Substitutions in a minibinder against a Malassezia protein

The target is the ribosomal protein/NADH dehydrogenase domain-containing protein from Malassezia.

Target sequence: MARGARHAATVRAAIAALQADAPAHHMPALTQLVFHVPHKLDNPRLWDLMRRQLPKVVYANPQVDVQVAPTQPNEATSVRVHFANMPERTIVLGDKPASEILRELRTMGRFAHEQR

Starting binder sequence: SFIAALLDFLETLDAIAEEIERSGVLSPEEKREIVRRLRKIAKRFYEYFMGPNSELYRRLRRRR

All structures and effects described here are computed, and none has been confirmed by experiment.

The first design changes binder alanine 15 to glutamine, glutamate 19 to arginine and phenylalanine 49 to valine. On the binder's first helix, Ala15 touches target Val11, and Glu19 touches target Val11 and Ile15. On the second, Phe49 lies against target Val37, His39 and Trp47. This variant is predicted to be a much weaker binder than its parent, the starting sequence. No reliable complex emerges. Losing the large ring at 49 may leave a gap, but the three effects cannot be separated.

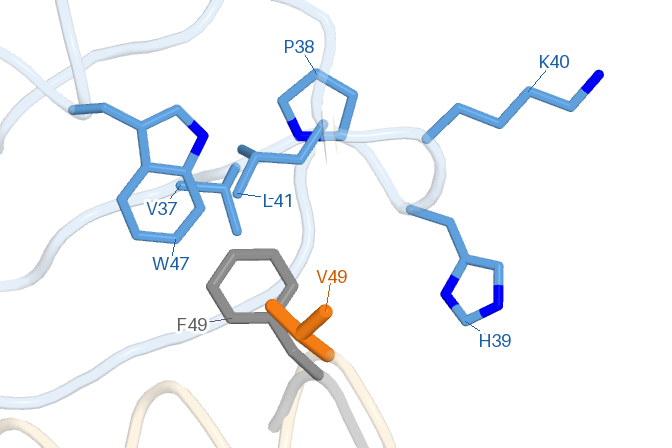
Phenylalanine 49 to valine, with the old side chain gray, the new one orange and target residues, including Val37, His39 and Trp47, blue. Here and below, any dashes link polar atoms that lie close in one sampled model; the discussion ignores those that don't recur across predictions.

The next design changes alanine 5 to glutamate, arginine 37 to asparagine and arginine 44 to aspartate. Binder Ala5 touches target Trp47. Arg37 hydrogen bonds to the target backbone at Val58 and Asn61, while Arg44 pairs with target Asp65 and bonds to the backbone of Val66. The set appears strongly favorable to predicted binding, and this becomes the parent sequence. Glu5 keeps the tryptophan contact and adds a salt bridge to target Arg51. Asn37 bonds to the target backbone at Val64. Asp44 makes little contact, but binder Lys40 takes over the links to target Asp65 and Val66. The added charge pair and shorter side chains may together seat the helices better.

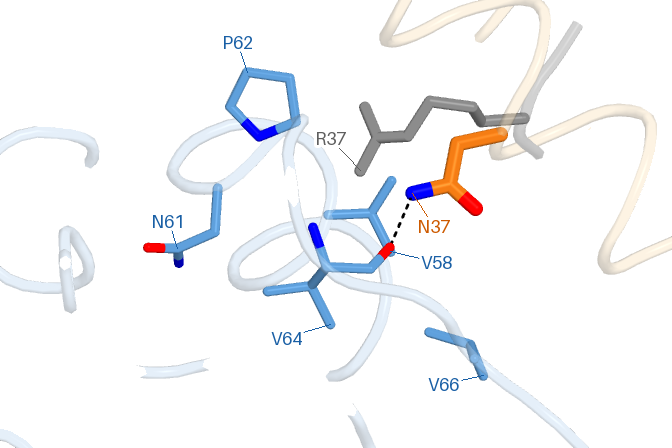
Arginine 37 to asparagine, with target Val58, Asn61, Pro62, Val64 and Val66.

Glutamate 33 to lysine, lysine 40 to arginine and tyrosine 48 to valine follow. Binder Glu33 grazes target Pro62, and Lys40 holds target Asp65 and Val66. Tyr48 bonds to the target backbone at Val37 and spreads across His39 and Val68 to Pro70. The calculation predicts essentially unchanged binding, so the parent sequence stays. Lys33 rests on target Pro62, Arg40 moves to target Gln67, and Val48 retains target Val37, Ala69 and Pro70. A new hydrogen bond from binder Asp44 to the backbone of target Val68 may offset the lost contacts.

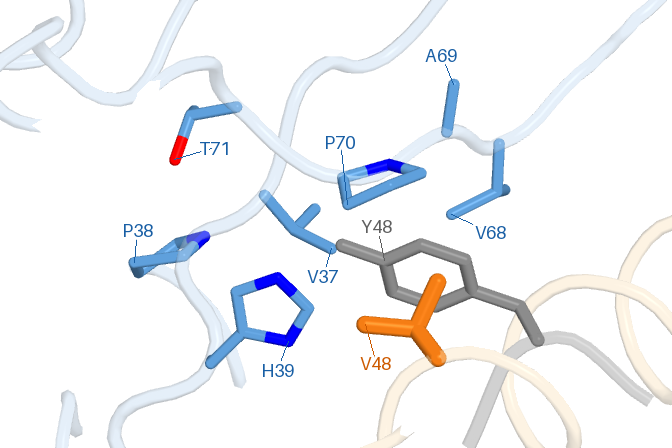
Tyrosine 48 to valine, with target Val37, His39, Val68, Ala69 and Pro70.

Another design combines arginine 36 to glutamate, lysine 40 to arginine and phenylalanine 45 to leucine. Binder Arg36 has no steady partner, Lys40 bridges to target Asp65, and Phe45 contacts target Phe35, Met50 and Val68. This variant is expected to bind far less strongly than the parent sequence and is dropped. Its placement on the target is uncertain. Glu36 could repel the acidic target Asp65, though no substitution is isolated.

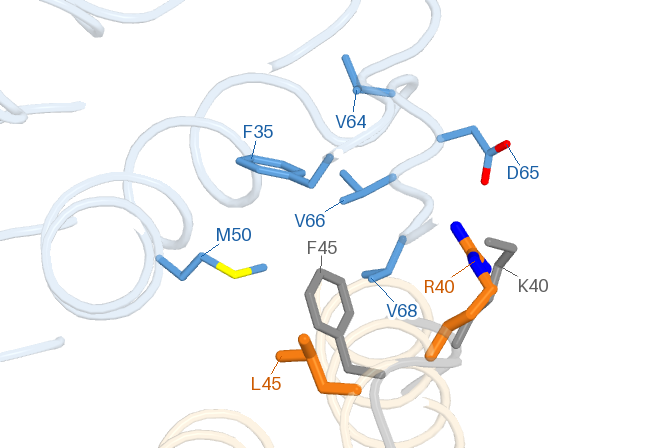
Phenylalanine 45 to leucine and lysine 40 to arginine, with target Phe35, Met50, Asp65, Val66 and Val68.

Phenylalanine 9 to histidine is then joined with glutamate 33 to lysine and tyrosine 48 to valine. Binder Phe9 sits against target Trp47, Met50 and Arg51, Glu33 is near target Pro62, and Tyr48 spans target Val37 and Pro70. The modelled outcome is a loss of binding, and the parent sequence stands. His9 keeps target Trp47 and Arg51 but misses Met50, while Val48 covers less surface. The other two substitutions appeared in a neutral design, so suspicion falls on the smaller, more polar histidine.

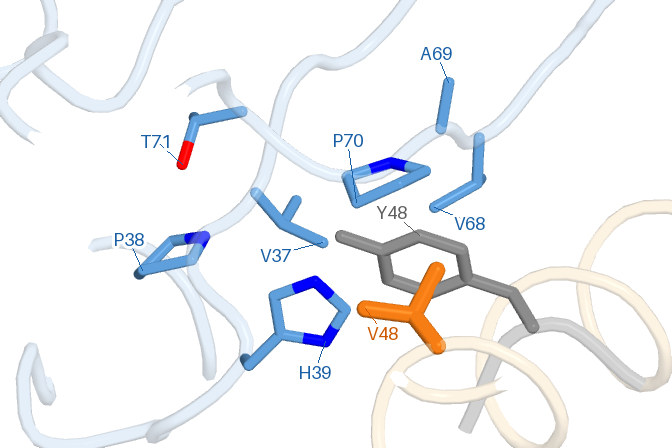
Tyrosine 48 to valine, with target Val37, Pro38, His39 and Val68 through Thr71.

The following design pairs glutamate 33 to lysine with leucine 60 to phenylalanine. Binder Glu33 only brushes target Pro62, and Leu60, on the third helix, has no lasting target contact. It is predicted to bind about as effectively as the parent sequence, which is retained. Lys33 leans on the proline and Phe60 finds no partner. Reversing the charge at 33 probably matters little beside an uncharged residue.

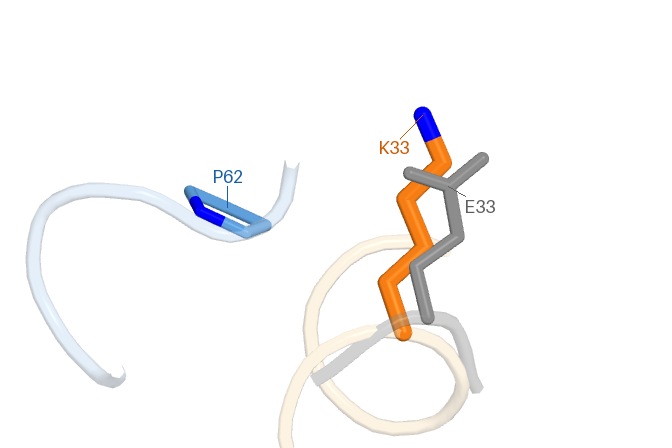
Glutamate 33 to lysine, beside target Pro62.

Next come phenylalanine 9 to histidine, glutamate 33 to lysine and lysine 40 to arginine. The original residues meet the target around Trp47, Pro62 and Asp65, respectively. The combination seems very unfavorable to computed binding and is discarded. No dependable binding arrangement is found. Disturbing both the ring at 9 and the salt bridge at 40 may be too much for this parent sequence.

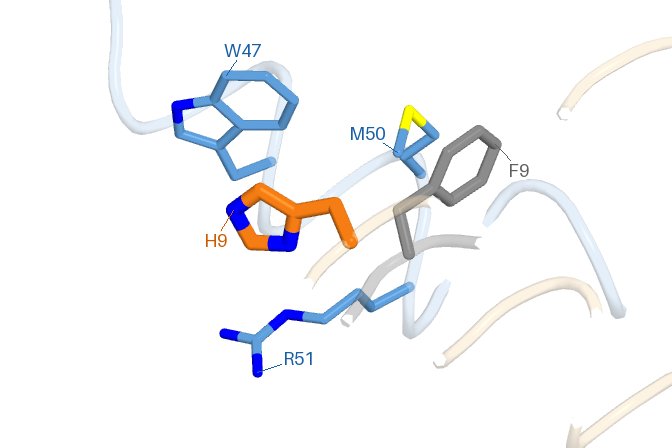
Phenylalanine 9 to histidine, with target Trp47, Met50 and Arg51.

Leucine 6 to valine is tested with phenylalanine 9 to histidine and tyrosine 48 to valine. Binder Leu6 and Phe9 both touch target Trp47, while Tyr48 covers target Val37 and its neighbors. The screen predicts sharply weakened binding, leaving the parent sequence in place. The complex cannot be modelled with confidence. All three side chains shrink, plausibly removing too much nonpolar surface at once.

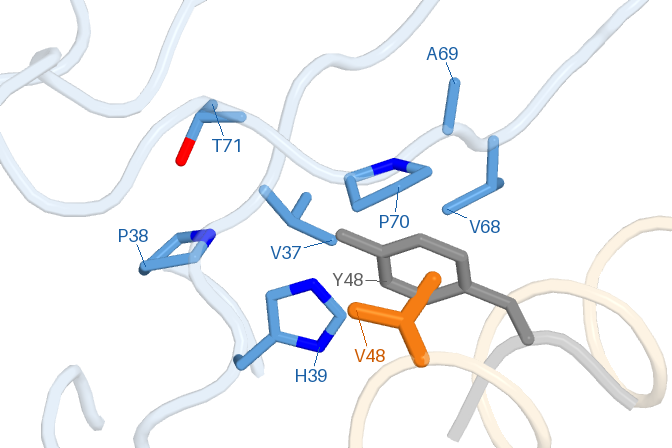
Tyrosine 48 to valine, shown against target Val37, His39, Ala69 and Pro70.

A further design changes phenylalanine 2 to isoleucine, leucine 6 to methionine and isoleucine 34 to valine. Binder Phe2 contacts target Leu41 and Trp47, Leu6 contacts that same tryptophan, and Ile34 contacts target Tyr59 and Pro62. The variant is expected to bind less strongly than the parent sequence and is not kept. Met6 preserves its contact, but Ile2 trades target Trp47 for Lys40, and Val34 no longer reaches target Pro62. These substitutions all remain hydrophobic, which suggests that shape and reach matter too.

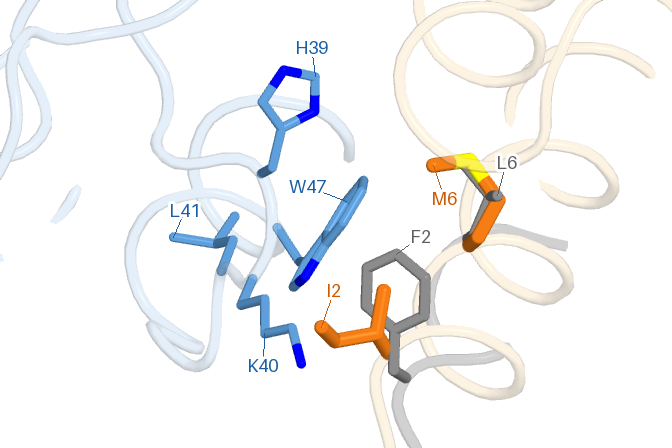
Phenylalanine 2 to isoleucine and leucine 6 to methionine, with target His39, Lys40, Leu41 and Trp47.

Phenylalanine 9 to histidine and glutamate 33 to lysine are now tried as a pair. Binder Phe9 lies on target Trp47, Met50 and Arg51, and Glu33 skims target Pro62. The predicted result is a loss of binding, so the parent sequence holds. His9 again misses target Met50, and binder Glu5 loses target Trp47 and Arg51. Since Lys33 was tolerated earlier, histidine is the likelier cause in this background.

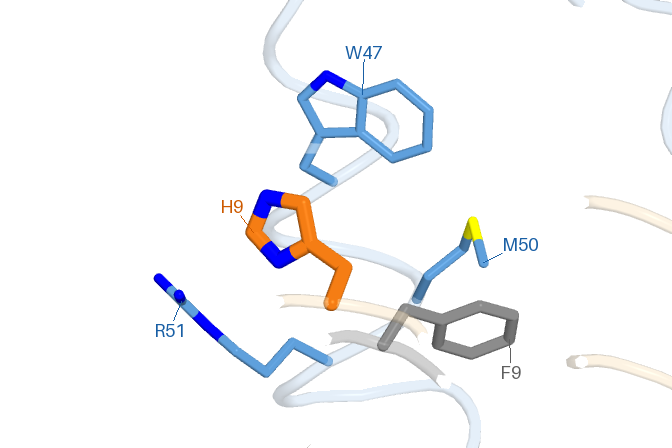
Phenylalanine 9 to histidine, beside target Trp47, Met50 and Arg51.

The next design changes phenylalanine 45 to leucine and tyrosine 48 to valine. Binder Phe45 meets target Phe35, Met50 and Val68, and Tyr48, a helical turn away, reaches from target Val37 to Pro70. This variant is modelled as a stronger binder and becomes the parent sequence. Leu45 keeps target Met50, and Val48 keeps target Val37 and Ala69. Elsewhere, binder Glu5 hydrogen bonds to target Trp47, Phe9 gains target Pro55 and Glu30 gains target Pro62, although the salt bridges from Glu5 and Lys40 drop out. Neither substitution appeared in an improved design before, so shrinking both rings together may let the helix settle differently.

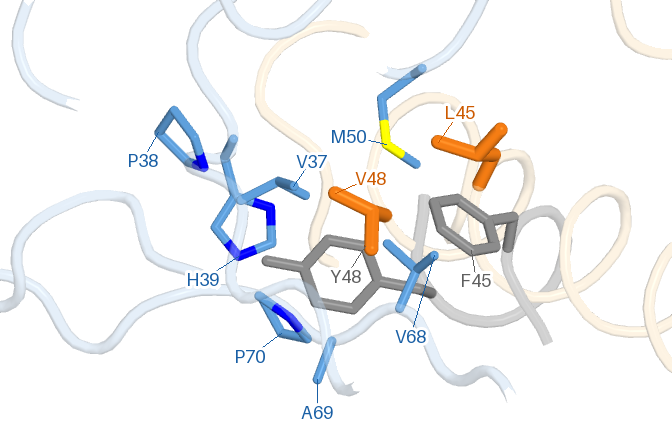
Tyrosine 48 to valine and phenylalanine 45 to leucine, with target Val37, His39, Met50, Val68 and Ala69.

On this background, phenylalanine 9 to histidine is paired with valine 25 to serine. Binder Phe9 now touches target Trp47, Met50, Arg51 and Pro55, while Val25, in a loop, lightly meets target Gln19 and Tyr59. The pair seems highly unfavorable to predicted binding and is set aside. His9 retains only target Trp47 and Arg51, and binder Val48 loses target Val37. Ser25 stays marginal, so the contacts do not reveal its share of the loss.

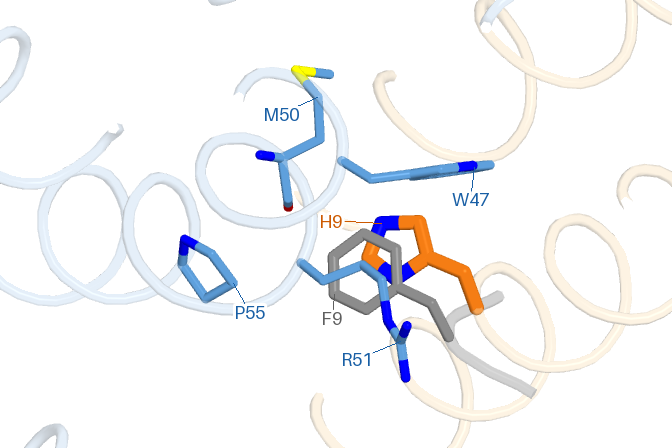
Phenylalanine 9 to histidine, with target Trp47, Met50, Arg51 and Pro55.

Threonine 12 to arginine, valine 25 to serine and valine 48 to tyrosine make up another design. Binder Thr12 has no stable contact, Val25 is at the interface edge, and Val48 rests on target Val37 and Ala69. The calculation predicts greatly weakened binding, and the parent sequence remains. No trustworthy complex is obtained. Arg12 might repel target Arg51, which Thr12 touched at the start, or Tyr48 might suit Leu45 poorly. Ser25 is also suspect, as both designs containing it fare badly.

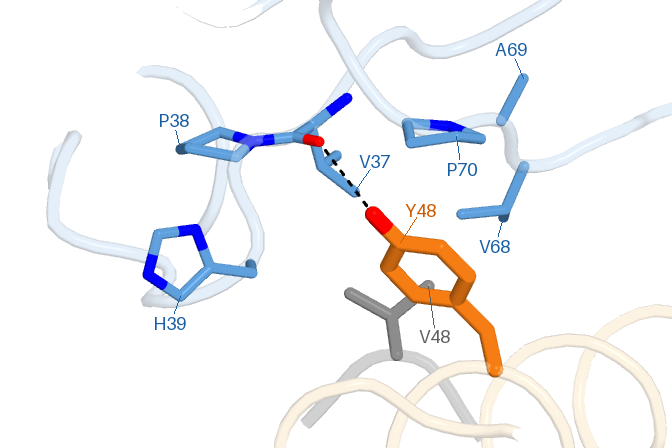
Valine 48 to tyrosine, with target Val37, His39, Val68, Ala69 and Pro70.

Phenylalanine 9 to histidine is next combined with isoleucine 16 to leucine and glutamate 30 to isoleucine. Binder Phe9 covers the patch around target Trp47, Ile16 touches target Ile15, and Glu30 touches target Pro62. The variant is computed to bind about as strongly as the parent sequence, which stays. Leu16 and Ile30 keep their predecessors' partners, while His9 gives up target Met50 and Pro55. One of the accompanying substitutions may compensate, but the contacts do not show how.

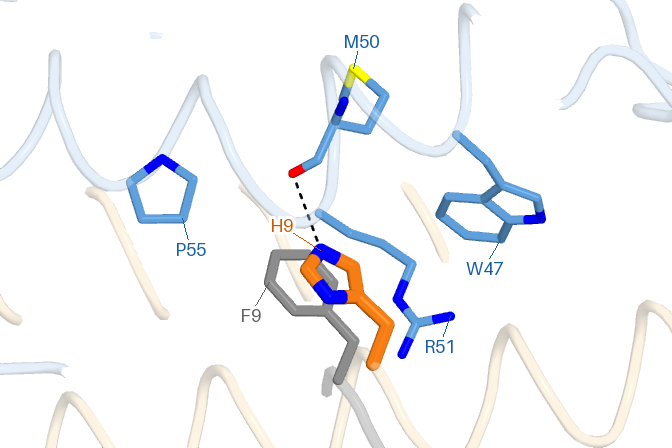
Phenylalanine 9 to histidine, near target Trp47, Met50, Arg51 and Pro55.

A related design carries phenylalanine 9 to histidine, isoleucine 16 to leucine and lysine 40 to arginine. Binder Phe9 and Ile16 have the contacts just described, and Lys40 now only grazes target Val66 and Gln67. The predicted outcome is a gain in binding, making this the parent sequence. His9 holds target Trp47 and Arg51, Leu16 holds target Ile15, and Arg40 lies against target Gln67. Comparison with the preceding design points to Arg40, retained Glu30, or both. Arginine may fit here because position 40 no longer has a salt bridge to lose. Binder Leu6, Leu45 and Val48 each shed a contact, so packing explains the gain only partly.

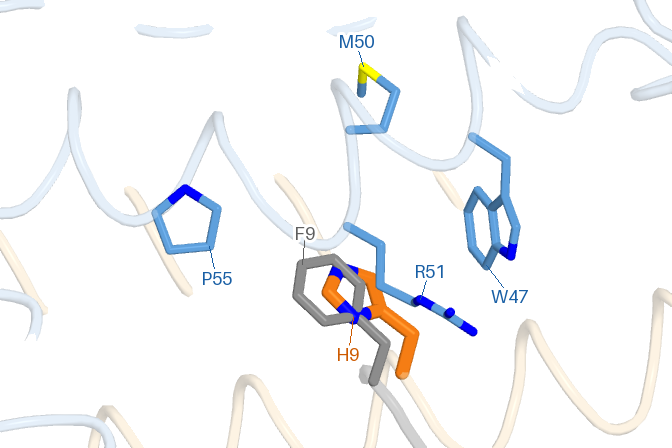
Phenylalanine 9 to histidine, shown against target Trp47, Met50, Arg51 and Pro55.

Glutamate 5 to aspartate, leucine 6 to glutamine and glutamate 33 to proline are then introduced. In this parent sequence, Glu5 hydrogen bonds to target Trp47 and again pairs with target Arg51. Binder Leu6 just brushes the tryptophan, and Glu33 rests on target Pro62. The variant is predicted to be a far weaker binder and is not adopted. Gln6 bonds to target Trp47, but Asp5 has no steady contact and binder Phe2 loses target Leu41 and Trp47. Aspartate is probably too short to replace glutamate, and Pro33, though still touching target Pro62, may distort the second helix.

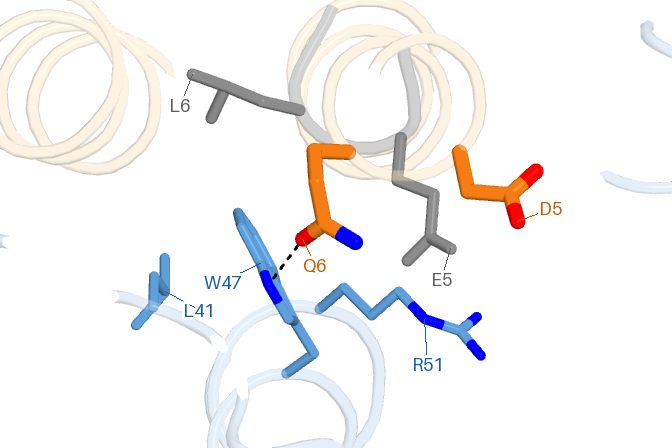
Leucine 6 to glutamine and glutamate 5 to aspartate, with target Leu41, Trp47 and Arg51.

The best design carries Glu5, His9, Leu16, Asn37, Arg40, Asp44, Leu45 and Val48. Its interface is modelled with confidence, and it is predicted to bind far better than the starting sequence.

Final binder sequence: SFIAELLDHLETLDALAEEIERSGVLSPEEKREIVRNLRRIAKDLYEVFMGPNSELYRRLRRRR

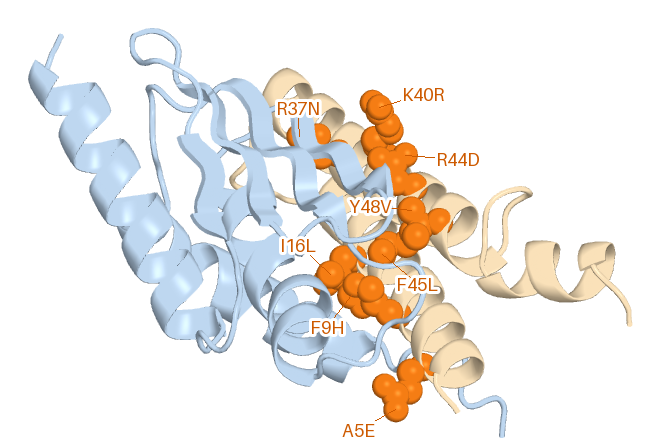
The final complex, with the target pale blue, the binder pale orange and the side chains that differ from the start as orange spheres.

The predictions favor a binder whose first helix surrounds target Trp47 and Arg51, using phenylalanine at 2, an acid with glutamate's reach at 5 and a ring at 9. Histidine serves at 9 only in some backgrounds, here those with Leu16, Leu45 and Val48. Nonpolar binder residues at 16, 20, 26, 34, 38 and 41 cover target Ile15, Leu54, Val58 and Tyr59.

Along the target stretch from Val64 to Val68, the predictions favor short polar side chains that bond to backbone, Asn37 and Asp44, alongside Arg36 pairing with target Asp65 and Arg40 lying on target Gln67. Smaller aliphatic residues at 45 and 48 do well together, with Phe49 kept against target Val37, His39 and Leu41. Position 33 tolerates either charge. Although each was tested only with other substitutions, the predictions argue against shortening Glu5, shrinking the side chains at 2, 34 or 49, and placing serine at 25, an acid at 36 or proline within the second helix.